Mutating a minibinder against regX3

The target is the bacterial sensory transduction protein regX3: MRRSWVEGWGLEQMPEKKRRVLECGWICADLDAYEITVKGEPVRVYLREFEILVLLLRNPNRVLRREEIIAAIWGDEGAVEERTIDVHIRRLREHLGGRKGAGAAIVTVRGVGYKLDTRRCGLAPAKASWESR

The starting minibinder is: MRFSKEDKIQEEASKYFNKEFRKLKKKGDKKKMDKVTKLLDSFMKSLEGKTFKEFEKLMKKILNQ

Here is the predicted structure of the unmutated complex.
Amino acid sequence: MRRSWVEGWGLEQMPEKKRRVLECGWICADLDAYEITVKGEPVRVYLREFEILVLLLRNPNRVLRREEIIAAIWGDEGAVEERTIDVHIRRLREHLGGRKGAGAAIVTVRGVGYKLDTRRCGLAPAKASWESR
Amino acid sequence: MRFSKEDKIQEEASKYFNKEFRKLKKKGDKKKMDKVTKLLDSFMKSLEGKTFKEFEKLMKKILNQ
Repeated sequence: MRRSWVEGWGLEQMPEKKRRVLECGWICADLDAYEITVKGEPVRVYLREFEILVLLLRNPNRVLRREEIIAAIWGDEGAVEERTIDVHIRRLREHLGGRKGAGAAIVTVRGVGYKLDTRRCGLAPAKASWESR
Repeated sequence: MRFSKEDKIQEEASKYFNKEFRKLKKKGDKKKMDKVTKLLDSFMKSLEGKTFKEFEKLMKKILNQ
């Protein structure tokens, strides 16, 4: 494994601290602090729910199959039943504020899997014009 | 890696659940499959102050009924 060094930021950025943040509307995940905020307020989730949210934030509007979620997060750590994913998604939705809050952004696509719908992440549609390409 | 005590309990409960659920699936016992899934969901609602042994006890109550 390579030693740590500045990567992807260019020469003029400060290498001592990297901010790794993923956002969708109200939802913000800080990858270094393992913290989530919704409308700027801290939201407590357990580690597996955090990892699932990060995976969804990295794949906005893409339906992830349960087996894809298992592979990405548990890898080879043993057989994980798809029903376990359904429980974790339910817990994650509740921690994000349920159906009346940011949890509504996580959409079940029956027979396929789960999707983060950027139109349901909060006040504005995904406003990063770079993602509209 | 920052695992809280609750994160460890969640993992232990999930591993035990996966093992037993797989057995129920092979038997085709859909009623118990649904019951243990509901138990996992309710157990994971809040892990504060809970232990894996509590989950194991509740699971065994369903599995042995």

All structures and outcomes here are computed predictions, and none has been confirmed by experiment.

Problem: Classify the predicted effect on affinity of the binder mutations F21R, D41E and E48I: enhancing, neutral or detrimental?

Solution: Strongly detrimental, and the variant cannot be placed reliably on the target. In the parent sequence, the best design so far, F21 in helix 1 rests against target E81 and R83, D41 in helix 2 forms salt bridges with target R90 and R91, and loop residue E48 grazes target Y46. Arginine at 21 might repel R83, but this step cannot separate the mutations.

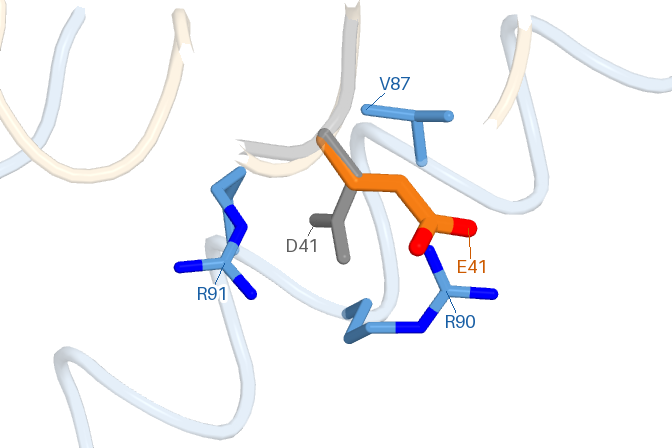
D41E laid onto the parent's pose near target V87, R90 and R91, with the old side chain gray, the new one orange and target residues blue. Each close-up shows one of several predicted models, with close polar atoms joined by dashes; the discussion ignores those that don't recur across predictions.

Problem: Tag the predicted binding of the D7E variant as better, worse or a tie.

Solution: Worse. D7, in helix 1, lies against target L47 and hydrogen-bonds to its backbone. E7 keeps the contact but loses the bond. The charge is unchanged, so the longer side chain probably makes that bond harder to maintain.

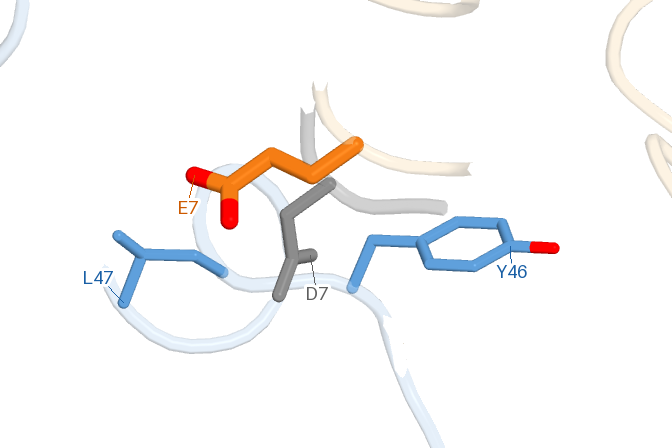
D7E beside target Y46 and L47.

Problem: Summarise the expected binding consequence of E11D, L40F and L47F together.

Solution: Greatly reduced binding, with no dependable model of the complex. In the parent, E11 in helix 1 pairs with target R48, L40 in helix 2 covers target V87, and the binder's loop residue L47 touches target Y46 and hydrogen-bonds to it through the backbone. A shorter acid may not reach R48, and the rings may not fit, but no single cause is isolated.

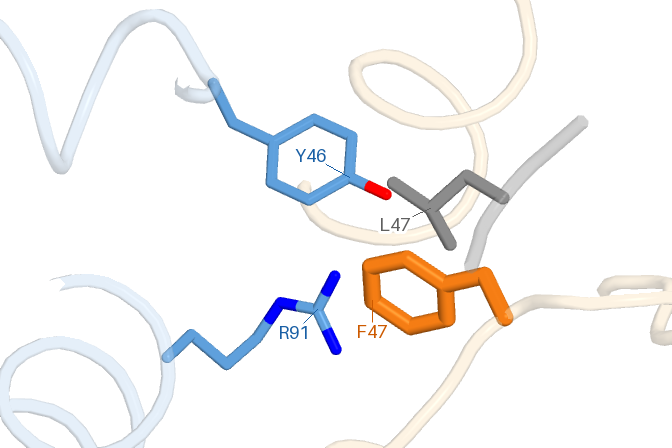
Binder L47F with target Y46 and R91.

Problem: Is the F21D variant predicted to lose or gain affinity relative to the parent sequence?

Solution: It loses affinity. The F21 ring lies against target E81 and R83. Aspartate makes a salt bridge with R83 but also brings negative charge close to E81. Binder M33 picks up contact with R83, while T37 stops resting against it and D41 leaves target V87. Beside these opposite charges, a broad neutral ring seems to serve better than a small acid.

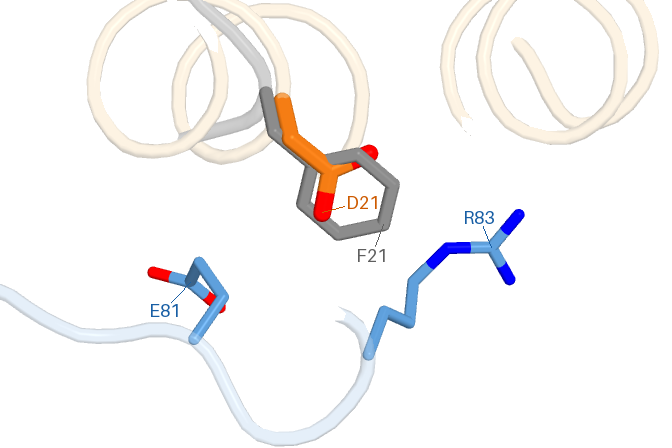
F21D with target E81 and R83.

Problem: Does the modelled binder bind the target better with L40M?

Solution: No, much worse. Methionine still touches target V87, as leucine does, but binder D41 loses contact with V87 and binder M44 with target H88. Branched leucine may seat helix 2 in a way that the more flexible methionine cannot, so hydrophobicity alone appears insufficient.

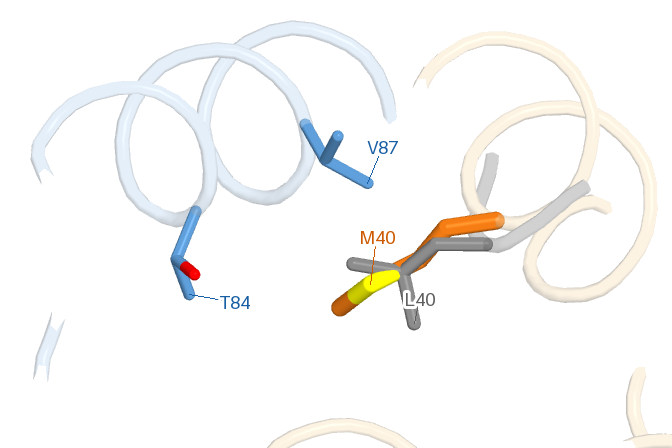
L40M near target T84 and V87.

Problem: After D7E, S14I and D41E, how well is this binder expected to bind?

Solution: Probably far less well than before. Here E7 keeps the hydrogen bond to the backbone of target L47 and rests against Y46. S14, in helix 1, only skims target T84 and H88, whereas I14 presses on T84. E41 loses the salt bridges to R90 and R91 despite keeping its charge. Binder N18 also loses its bond to T84, and binder Q10 and M44 leave H88. New contacts elsewhere apparently fail to compensate, though the blame cannot be divided.

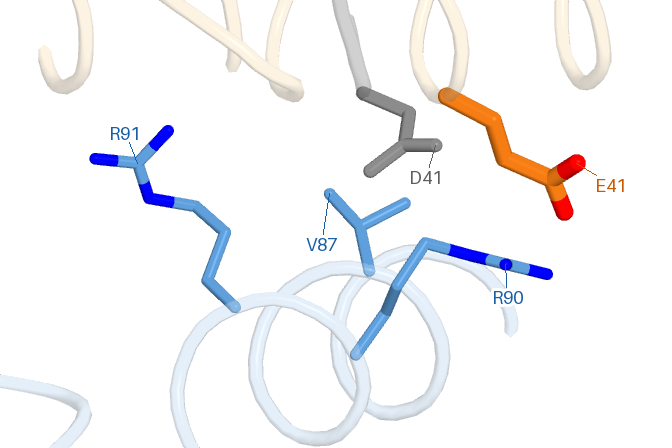
D41E with target V87, R90 and R91.

Problem: Is the computed effect of N18D on affinity enhancing, neutral or detrimental?

Solution: Enhancing, and N18D joins the parent sequence. Both residues, in helix 1, nestle against the target loop at V80 and E81 and hydrogen-bond to the E81 backbone and to T84. The only new contact is distant, between binder M1 and target L47, so the contacts do not clearly explain the gain. A charged carboxylate may accept the same hydrogen bonds more strongly than an amide.

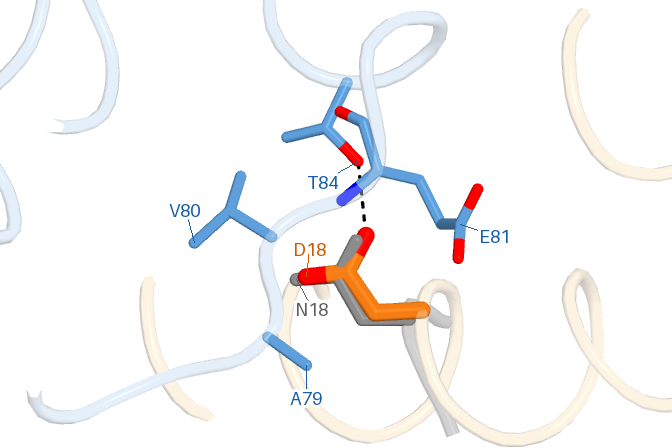
N18D among target A79, V80, E81 and T84.

Problem: Tag the variant carrying F3L, D18G and F21E for predicted binding: better, worse or tie?

Solution: Worse. F3, in the binder's opening loop, rests on target L47, which the smaller leucine hardly reaches. Glycine at 18 gives up the bonds to E81 and T84. E21 stays against E81 and R83 and adds hydrogen bonds to the target backbone at E82 and R83, and binder S14 now bonds to H88. Losing the D18 side chain is a plausible cost, but it is not tested alone.

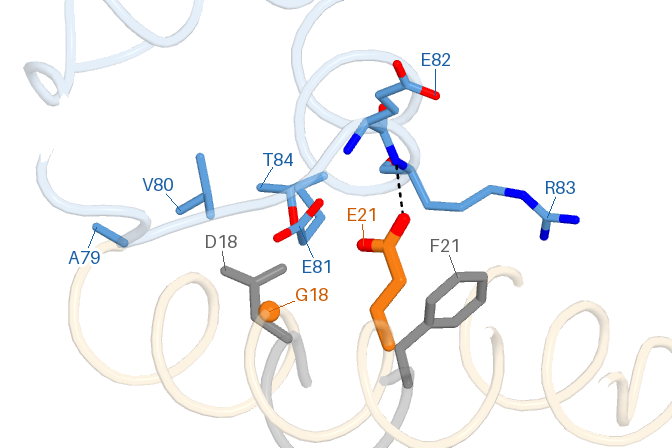
F21E and D18G with target A79, V80, E81, E82, R83 and T84.

Problem: What is the predicted consequence of F3Y for binding?

Solution: Essentially unaltered binding, and the parent sequence keeps F3. Tyrosine lies against target L47 just as phenylalanine does. Its hydroxyl finds no partner, which suggests that the ring does the work.

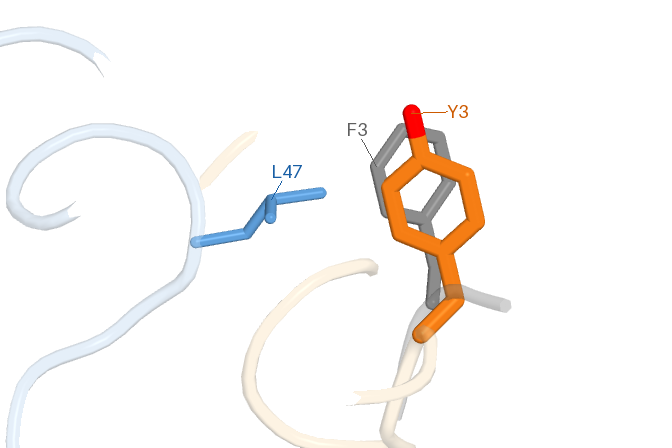
F3Y next to target L47.

Problem: Should the S14L variant be expected to lose or gain affinity?

Solution: It is predicted to lose a great deal, and no trustworthy binding arrangement emerges. The small serine only brushes target T84 and H88. That light contact may signal a narrow gap with too little room for leucine, a reading consistent with the earlier variant containing S14I.

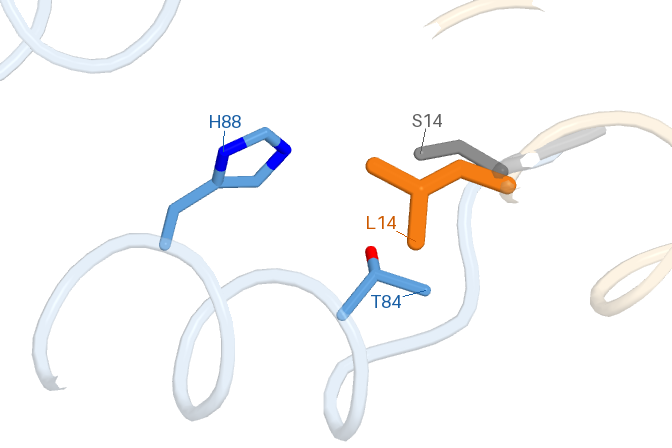
S14L near target T84 and H88.

Problem: Is the binder predicted to bind better with L40W?

Solution: No, far worse, and its position on the target becomes uncertain. Leucine sits against V87 on a target helix, where the much larger indole probably cannot fit. Together with L40M, this suggests that the site is selective about shape.

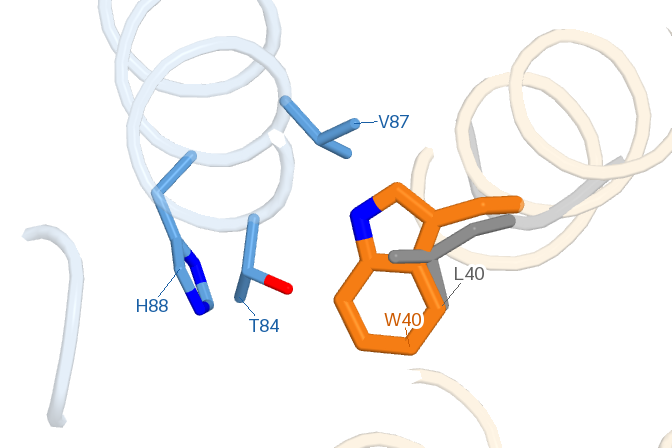
L40W laid onto the parent's pose near target T84, V87 and H88.

Problem: After D41R, how well does the modelled binder bind?

Solution: Probably much less well than before. The salt bridges to target R90 and R91 disappear, and R41 lies against R90, positive charge beside positive charge. Binder M44 shifts from target H88 toward V87, and binder K45 leaves R91. Replacing attraction with repulsion is the likely cause.

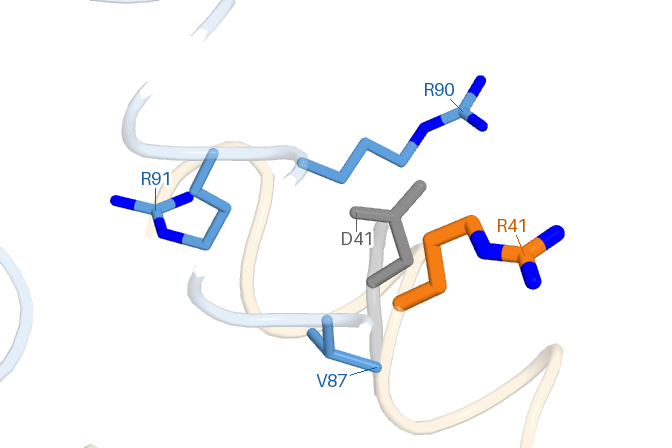
D41R with target V87, R90 and R91.

Problem: Classify the predicted effect of D41S on affinity: enhancing, neutral or detrimental?

Solution: Strongly detrimental. Serine touches target V87 but cannot form salt bridges with R90 and R91, and binder M1 slips off target L47. Serine introduces no repulsion, so losing the charge pairing appears costly in itself.

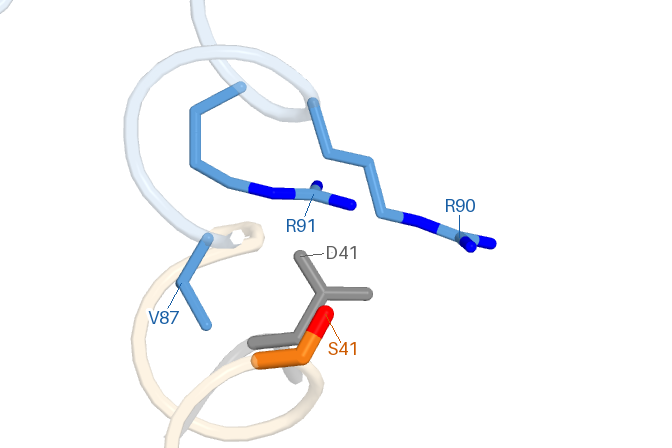
D41S with target V87, R90 and R91.

Problem: Tag the expected binding with F3R, Q10E and F21Y as better, worse or a tie.

Solution: Worse, by a wide margin. R3 gives up the contact with target L47 and approaches the like-charged R44. Q10, in helix 1, hydrogen-bonds to target E49, whereas E10 stays against Y46 and H88 but faces E49 acid to acid. Y21 keeps the ring's contacts with E81 and R83, although binder D34 loses its salt bridge to R83. The new repulsions are likely contributors, but their shares are unknown.

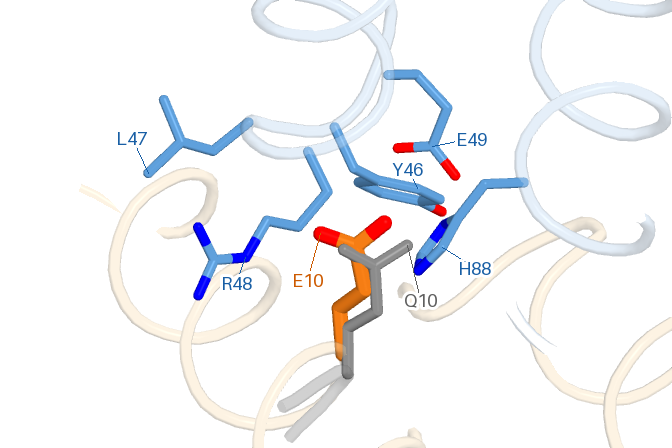
Q10E among target Y46, L47, R48, E49 and H88.

Problem: Summarise the computed binding consequence of M1Y, E11Q and D41G.

Solution: Sharply reduced binding. M1, at the binder's tip, touches target Y34 and L47, while tyrosine finds no lasting contact. Neutral Q11 loses the salt bridge to target R48, and G41 loses those to R90 and R91. Given the D41S result, the change at 41 could be enough, so this step says little about the other positions.

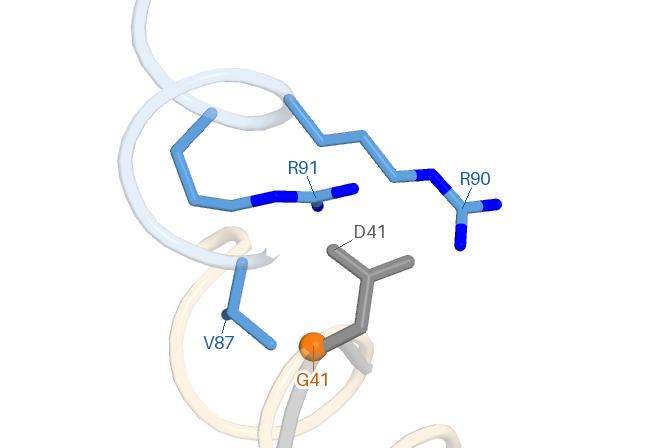
D41G with target V87, R90 and R91.

Problem: With D7N, K15R and M44L, is the variant predicted to lose or gain affinity?

Solution: It gains affinity, and all these mutations are carried forward. N7, similar in length to aspartate, keeps the contact and backbone hydrogen bond with target L47. K15, in helix 1, has no stable partner, whereas R15 lightly reaches target W74, A79 and V80. In helix 2, L44 keeps methionine's contact with R91 but not with H88. Binder Q10 trades its contact with Y46 for one with R48, including a bond to that residue's backbone. This may help, but no single mutation can be credited.

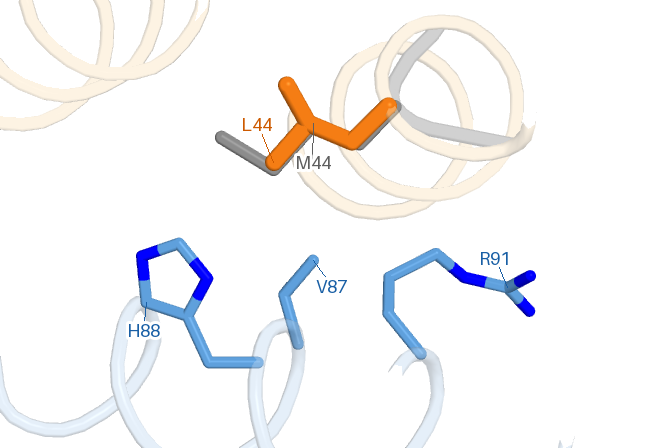
M44L with target V87, H88 and R91.

The best design overall, with a confidently modelled interface and better predicted binding than the start, carries D7N, K15R, N18D and M44L: MRFSKENKIQEEASRYFDKEFRKLKKKGDKKKMDKVTKLLDSFLKSLEGKTFKEFEKLMKKILNQ

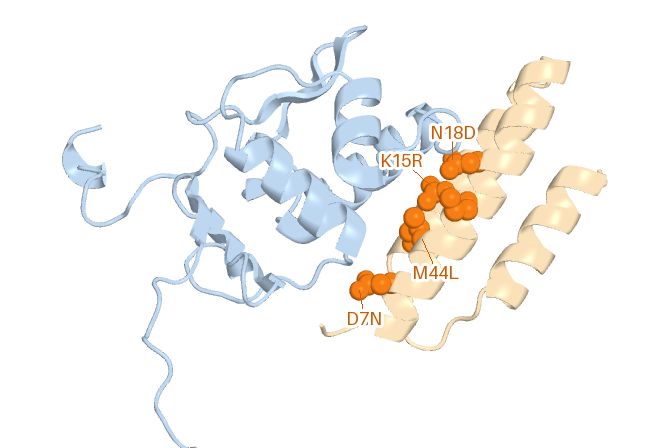
The whole final complex, with the target pale blue, the binder pale orange and the side chains that differ from the start as orange spheres.

On binder helix 2, the predictions favor aspartate at 41, paired with target R90 and R91, and leucine at 40 against target V87. On helix 1, they favor aspartate at 18, bonding to T84 and the E81 backbone, a neutral ring at 21 against E81 and R83, and a small residue at 14. Position 7 suits a short aspartate or asparagine that bonds to the backbone of target L47, and either phenylalanine or tyrosine serves at 3.

The best model also pairs binder Q10 with target E49, binder E11 with R48, binder R22 and K25 with E81, and binder D34 with R83, though none of these is tested alone. R15 and L44 are supported only in combination with N7. The predictions argue against bulk at 14, methionine or large rings at 40, longer acids at 7 and probably 41, any loss of the negative charge at 41, and placing a charge beside a like charge on the target.